# Mutating a nanobody against a MarR family regulator

The target was a MarR family winged helix-turn-helix transcriptional regulator from Pectinatus haikarae.

Target sequence: MTPNLIRELLDACFYGKQIIEKMPALPLGMKPRHLHVLHAVEILSAQDIVRISDVSKVLRTTMPSITKLINELEELDTLIKNRAYSKDHRVTTVSLTPLGKKYVAKYIHQYHCKLAELLSSLNEQDCRTTVHTLKIMAQLMEKHPIQFKL

Starting nanobody, numbered sequentially along the chain: QVQLQESGGGLEQAGDSLRLSCAASGLKFPVLADGWFRQAPGKEREFVAYIFPSTDFIYYTNSVKGRFTISRDNAKNTVYLQMNSLKPEDTAVYYCAREGFKIKKGGLIWEEYWGQGTQVTVSS

Computed backbone of the complex, before any changes:
């Protein structure tokens, strides 16, 4: 491992950001972060009733931030908030509306299926190696943060 | 551990129909999607169909649209591919896939499981 290879890997992460930002135009009032919330709710709903705190954990987003996004999504008629009672605690749960399900289907699932066809000429092993390398880099840097004194 | 086993492959004539099954066994994981892929000799594996049960969304590649139907039987934990109006170009090994996930500290871990494949051969 050399400093030059590290430079190339870090430059490549910039392309990753650009690729994520190439999402198609979204409905009025909707941002990519809204779709990420809707998708997280779909995923979590497969296991159990979904609490706002569960969405916060999965997206690694603060509770104030996720609450704001959920309120905006409720105004867009894509989520429904419900109250549920846990032992000694009141909790707010969330679920997708029919419109929320349509948006996840179109802007997440259909989009990913279309990308899989568009990018079908990529070598699968290269893609799997890329995913593995990025995951290990992120894990190591999280476990062993490099810090400098100012 | 999830195991996927395809069945129902065989030799058919053009214009015939065939139904593939994919039985899933092992530990229950949340399922995001089930799909079918195919690989012809000397070619890359290509996407055929996907079903996303929580949104009722189904996606087909253009070459099979209107001829193939994907479906699920949740009680049998089985995914089907009904293949109608078969063409010689449909000749391939067909693989089923299941997308799932685990929630661990630090976020979602995406999981992907594949069957061993079943041969479909369509003669002119």
């Amino acid at each position: 491992m050399t400093p030059n290879l590290i430079r190339e890997l870090l430059d490549a992460c910039f392309y990753g950001k650009q690729i994520i930002e190439k999402m198609p135009a979204l409905p009025l009032g909707m941002k990519p972060r809204h779709l990420h919330v809707l998708h997280a709710v779909e995923i979590l709903s497969a296991q159990d009733i979904v609490r706002i705190s569960d969405v916060s954990k999965v997206l690694r987003t603060t509770m104030p931030s996720i609450t704001k996004l959920i309120n905006e999504l409720e105004e867009l008629d894509t989520l429904i908030k419900n109250r549920a009672y846990s032992k000694d605690h009141r909790v707010t749960t969330v679920s997708l509306t029919p419109l929320g399900k349509k948006y996840v289907a179109k802007y997440i699932h259909q989009y990913h299926c279309k990308l899989a066809e568009l990018l079908s000429s990529l070598n699968e092993q290269d893609c799997r190696t890329t995913v593995h390398t990025l995951k290990i880099m992120a894990q190591l840097m999280e476990k062993h943060p490099i810090q400098f004194k100012l | 551990q999830v195991q996927l086993q395809e069945s129902g492959g065989g030799l058919e004539q053009a214009g015939d129909s065939l139904r593939l099954s994919c039985a899933a066994s092992g530990l229950k994981f949340p399922v995001l999607a089930d799909g079918w892929f195919r690989q012809a000799p000397g070619k890359e594996r290509e996407f055929v169909a996907y079903i996303f049960p929580s949104t009722d969304f189904i996606y087909y590649t253009n070459s099979v649209k209107g001829r193939f139907t994907i479906s699920r039987d949740n009680a049998k934990n089985t995914v089907y591919l009904q293949m109608n109006s078969l063409k010689p170009e449909d000749t391939a090994v067909y693989y089923c896939a299941r997308e799932g996930f685990k929630i661990k500290k630090g976020g979602l871990i995406w999981e992907e499981y594949w069957g061993q494949g079943t041969q479909v051969t369509v003669s002119s």

All structures and binding effects here were computed, and only experiments could confirm them.

## S54W+F57I+I103F+G106W

S54W+F57I+I103F+G106W left the binder's predicted hold on the target far looser than that of the starting design, the first baseline. In the binder's CDR2 loop, Ser54 had hydrogen-bonded to target Glu42, whereas tryptophan leaned on target Ala46. Binder Phe57 had covered target Ala105, His109 and Gln110, but isoleucine reached only Ala105, and neighboring binder Thr55 lost its packing too.

In CDR3, Phe103 added target Gln47 and Trp106 settled against target Arg60, apparently too little to compensate. The baseline stayed.

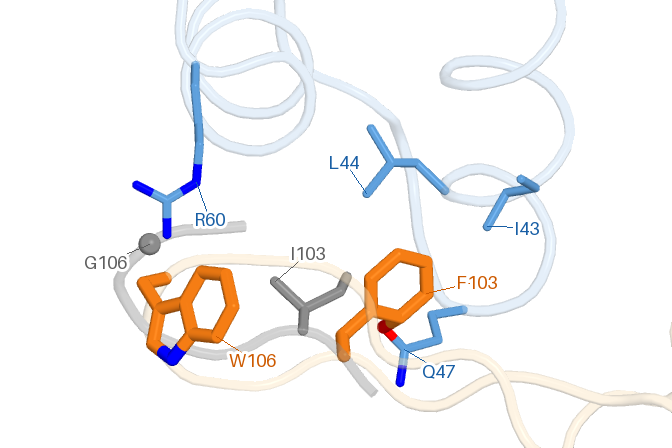
I103F and G106W near target Ile43, Leu44, Gln47 and Arg60, with old side chains in gray, new ones in orange and target residues in blue. These views use one predicted model apiece and draw its polar contacts as dashes; the description keeps to bonds found in a majority of the models.

## F52E+F57Q+G107A+W110H

In the F52E+F57Q+G107A+W110H variant, the binder's modelled hold was far weaker, and the mutations were dropped. Binder Phe52 had rested on target His109 and Cys113, Phe57 on the same helix, and binder Trp110 on target Ile43. The variant could not be placed reliably, so its contacts were unknown. Trading large hydrophobic rings for more polar side chains plausibly removed important packing.

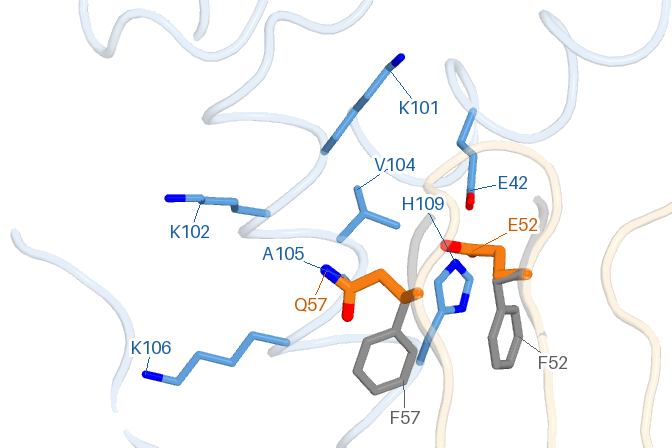
F52E and F57Q laid onto the baseline's pose, with target residues including Glu42, Ala105 and His109.

## K105N

K105N, placed in the baseline, seemed inconsequential for predicted binding. Lys105 in CDR3 had no consistent partner, and asparagine only grazed target Arg60, suggesting a peripheral position. Elsewhere, binder Thr55 gained contact with target His109 while binder Ile103 lost target Leu44. The baseline was unchanged.

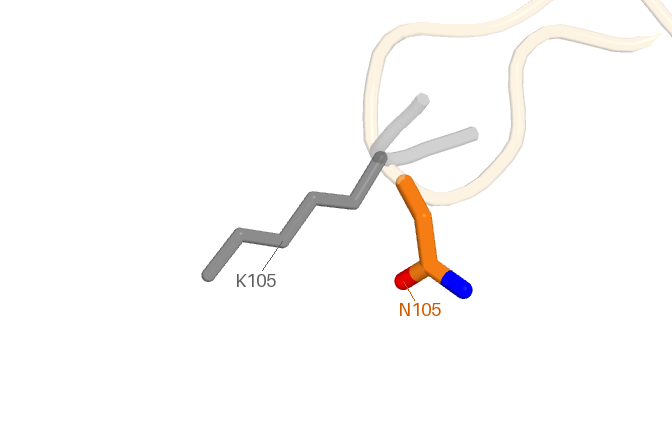
K105N, with no target residue near enough to be drawn.

## L32V+Y50N+T55F+G106D

L32V+Y50N+T55F+G106D loosened the computed hold relative to the baseline. Binder positions 32, 50 and 106 made at most glancing contact before or after. At binder position 55, phenylalanine kept target Glu42 and Lys101 but exchanged Val104 for Leu96.

Binder Ser54 also lost its hydrogen bond, and binder Phe47 and Phe101 lost some packing, although binder Trp110 gained target His39. The bulky ring may have shifted the fit, but its effect was not isolated. None of these mutations was kept.

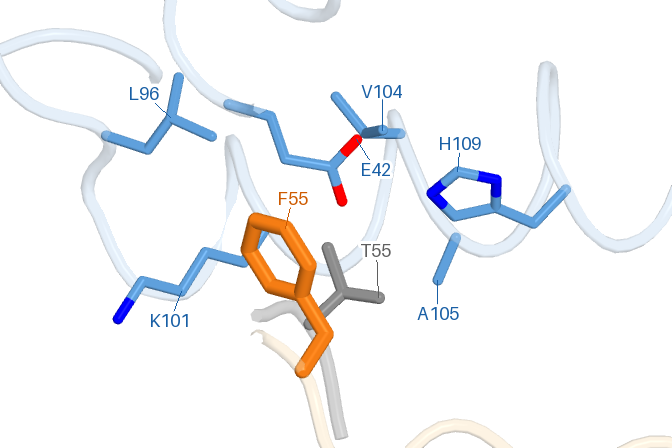
T55F among target Glu42, Leu96, Lys101, Val104, Ala105 and His109.

## S54V

In the S54V variant, the predicted hold was essentially unchanged. Valine gave up serine's hydrogen bond to target Glu42, but stayed against that residue and added target Ala46. Either the bond was worth little or the extra nonpolar contact repaid it. Serine remained in the baseline.

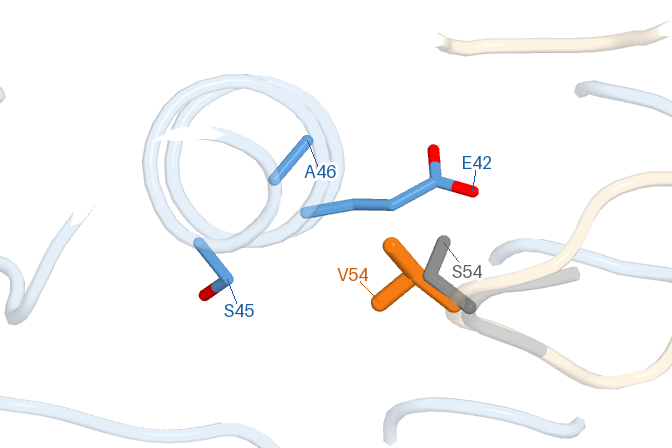
S54V beside target Glu42, Ser45 and Ala46.

## L32Y

L32Y appeared favorable to modelled binding. Leu32 in CDR1 had only brushed target Glu42 and His109. Tyrosine nestled against target His39, Ile43 and His109 and hydrogen-bonded to the histidines. Its longer reach and hydroxyl tip probably suited this partly polar patch, where leucine could offer no side-chain hydrogen bond.

Binder Thr55 also gained target His109, while binder Phe101 lost target Gln47. This variant became the baseline.

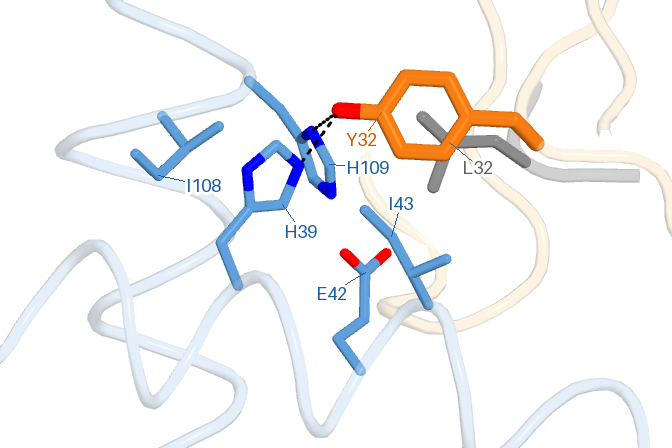
L32Y with target His39, Glu42, Ile43, Ile108 and His109.

## F52Y

F52Y left the predicted hold tighter than the new baseline's. Like phenylalanine, tyrosine at this CDR2 position lay against target His109 and Cys113, and its hydroxyl made no new hydrogen bond to the target. Binder Phe101 regained target Gln47, while binder Tyr32 and Tyr59 lost some packing. These contacts did not clearly explain the gain. F52Y joined L32Y in the baseline.

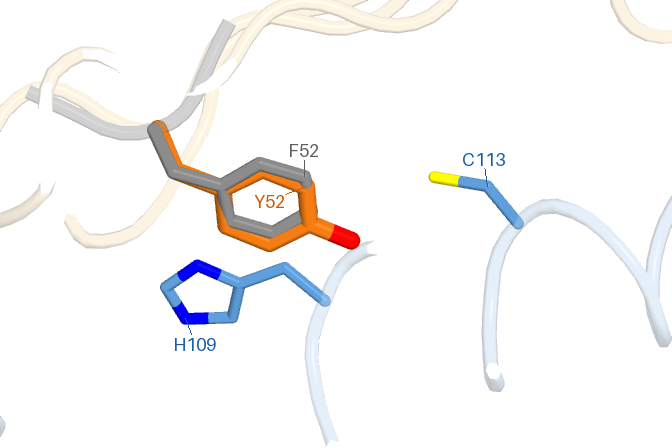
F52Y next to target His109 and Cys113.

## T55W

In the T55W variant, the computed hold was weaker. Binder Thr55 had by now been sitting against target Val104 and His109, with a hydrogen bond to the histidine. Tryptophan instead met target Glu42, Leu96 and Lys101 and hydrogen-bonded to Glu42, while binder Ser54 lost its own bond to that residue.

The large ring thus found new partners, but they seemed a poor exchange for threonine's compact fit at target His109. Threonine stayed.

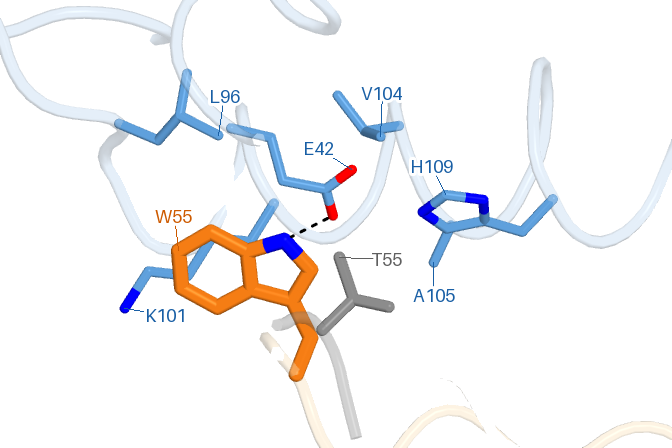
T55W among target Glu42, Leu96, Lys101, Val104, Ala105 and His109.

## P30N

P30N seemed to matter little for predicted binding. Pro30 in CDR1 had rested on target Gln47, whereas asparagine only skimmed target Ala46. Binder Phe101 lost Gln47 as well, suggesting that this target glutamine contributed little. The baseline kept proline.

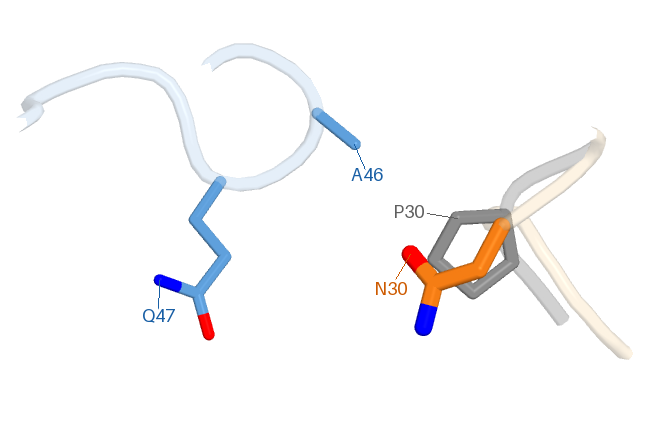
P30N near target Ala46 and Gln47.

## K105N+G107R+L108I+E111S

K105N+G107R+L108I+E111S, all in CDR3, tightened the modelled hold relative to the baseline. Binder Gly107 had scarcely reached target Val58. Arginine formed a salt bridge with target Glu142 and lay alongside target Arg60, despite their shared positive charge. Binder Ile108 preserved leucine's contacts with target Ile43 and Val58, while binder Asn105 and Ser111 made little or no contact.

Elsewhere, binder Tyr32 traded packing against target Ile43 for packing and a hydrogen bond with target Glu42. Target Glu117 gained contact with binder Phe47 but lost a hydrogen bond to the backbone of binder Asn62, and a potentially repulsive pairing of binder Arg45 with target Arg128 disappeared. The salt bridge was a plausible contributor, though no variant isolated it. All four mutations entered the baseline.

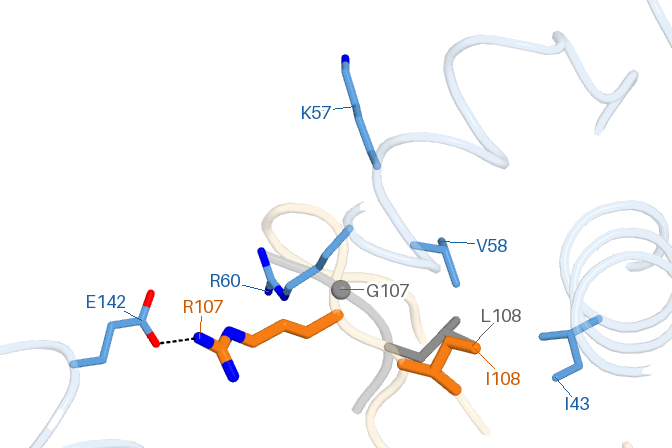
L108I and G107R with target Ile43, Lys57, Val58, Arg60 and Glu142.

## Y32K+Y50T+T55F+W110V

Y32K+Y50T+T55F+W110V appeared strongly unfavorable to predicted binding and was discarded. In the baseline, binder Tyr32 had hydrogen-bonded to target His39, Glu42 and His109, and binder Thr55 to that same His109. Binder Tyr50 and Trp110 had covered target Cys113 and Ile43, respectively. No trustworthy arrangement of the complex emerged, perhaps because supports in every CDR loop changed at once.

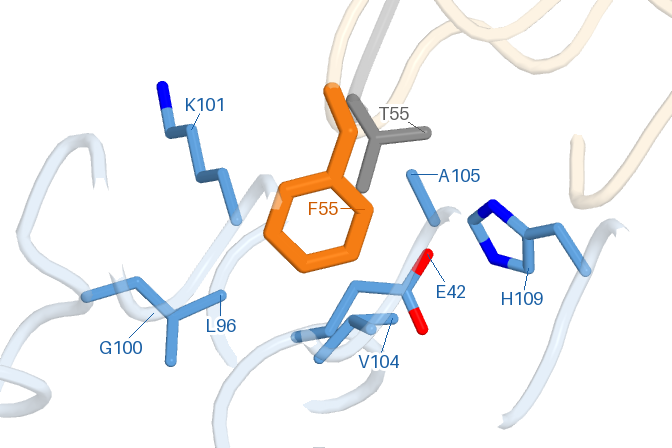
T55F laid onto the baseline's pose, with target residues including Glu42, Leu96, Val104 and His109.

## T55I+F101Y+G106R+I108V

T55I+F101Y+G106R+I108V seemed unfavorable to computed binding. Binder Ile55 kept threonine's packing and added target Glu42, but had no hydroxyl to bond with target His109. Binder Tyr101 hydrogen-bonded to the backbone of target Ile43 while giving up Ala46 and Gln47, and the shorter binder Val108 hardly reached target Ile43 and Val58.

Binder Arg106 firmed up a contact with target Lys57, but binder Tyr32 lost target Glu42. Together the losses presumably outweighed the gains, and the baseline stood.

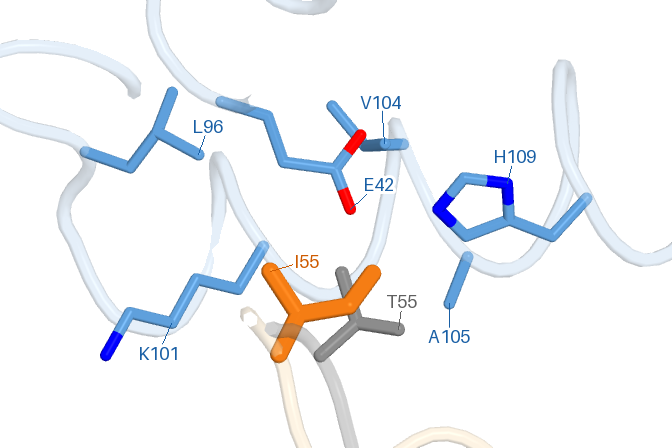
T55I among target Glu42, Leu96, Lys101, Val104, Ala105 and His109.

## N105Q

N105Q left the predicted hold about as it was. Binder Asn105 had brushed target Arg60, and glutamine made similarly faint contact with target Lys57 and Arg60, again consistent with a position on the rim. Binder Thr55 lost target Ala105 at no evident cost. Asparagine was retained.

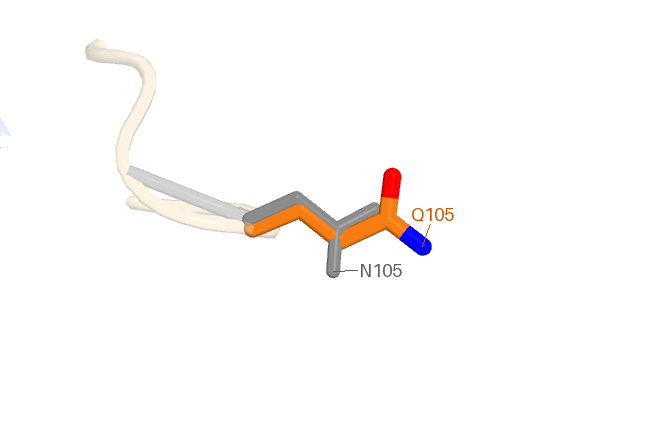
N105Q, with no target residue close enough to appear.

## P30A+Y32V+Y52E+F57L

In the P30A+Y32V+Y52E+F57L variant, the modelled hold was far weaker, so the baseline remained. Binder Tyr32, Tyr52 and Phe57 had all converged on target His109, while binder Pro30 met target Gln47. The variant's position was too uncertain to assign contacts, but stripping away those aromatic side chains was a likely cause.

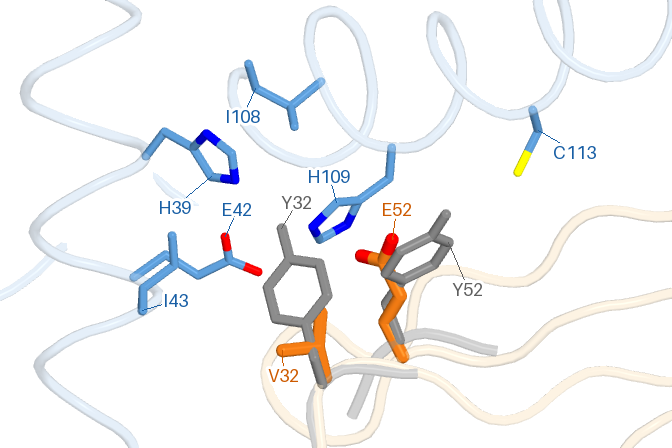
Y32V and Y52E laid onto the baseline's pose, with target residues including His39, Glu42, His109 and Cys113.

## Y32R+Y52V+S54R+F57M

Y32R+Y52V+S54R+F57M, placed in the baseline, seemed highly unfavorable to predicted binding. Binder Arg32 made only faint contacts in place of tyrosine's hydrogen bonds. Binder Val52 lost target Cys113, binder Met57 lost target Gln110, and binder Arg54 left target Glu42 for Ala46. Binder Thr55 also lost its bond to target His109. Flexible or smaller side chains apparently could not reproduce the rings' fit, and none was kept.

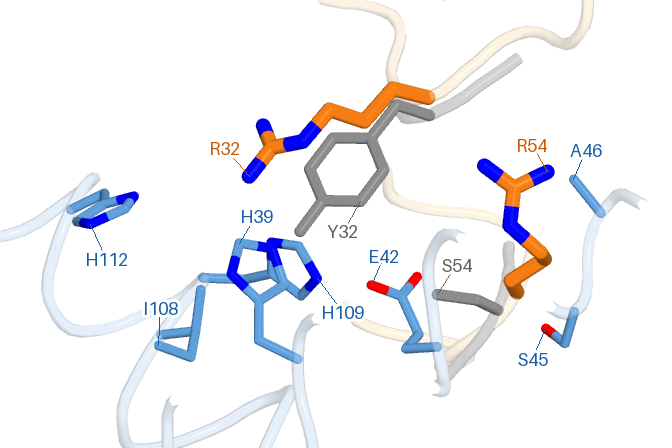
Y32R and S54R with target residues including His39, Glu42, Ala46, Ile108 and His109.

## The final design and what the predictions favor

The best design carried L32Y+F52Y+K105N+G107R+L108I+E111S. It was predicted to bind far better than the starting nanobody, with a confidently modelled interface.

Final sequence: QVQLQESGGGLEQAGDSLRLSCAASGLKFPVYADGWFRQAPGKEREFVAYIYPSTDFIYYTNSVKGRFTISRDNAKNTVYLQMNSLKPEDTAVYYCAREGFKIKNGRIIWSEYWGQGTQVTVSS

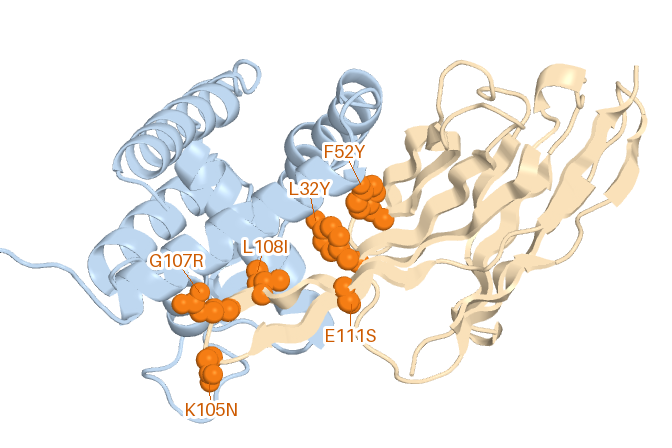
The whole final complex, with the target in pale blue, the binder in pale orange and side chains that differ from the start as orange spheres.

The predictions favor a binder that surrounds target His109 with aromatic rings and hydroxyl groups. The clearest evidence supports tyrosine at binder positions 32 and 52, each of which helped as a single mutation. Tyr32 also bonds to target His39 and Glu42, while a compact, hydrogen-bonding Thr55 and an aromatic Phe57 complete the binder's cluster. Farther along the target's helix, binder Phe47, Tyr50, Tyr59 and Thr61 cover the stretch from Cys113 to Glu117.

In CDR3, the favored design keeps hydrophobic Phe101, Ile103, Ile108 and Trp110 over the target's Ile43, Leu44 and Val58 patch. Salt bridges join binder Arg107 to target Glu142 and binder Glu112 to target Arg128, though their individual worth was not tested. Binder positions 30, 54 and 105 tolerated the single mutations tried.

The predictions argue against a bulky ring at binder position 55 and against giving up the aromatics at 32, 52, 57 and 110. Every large drop in predicted binding involved replacing at least one of those aromatics, although always alongside other mutations.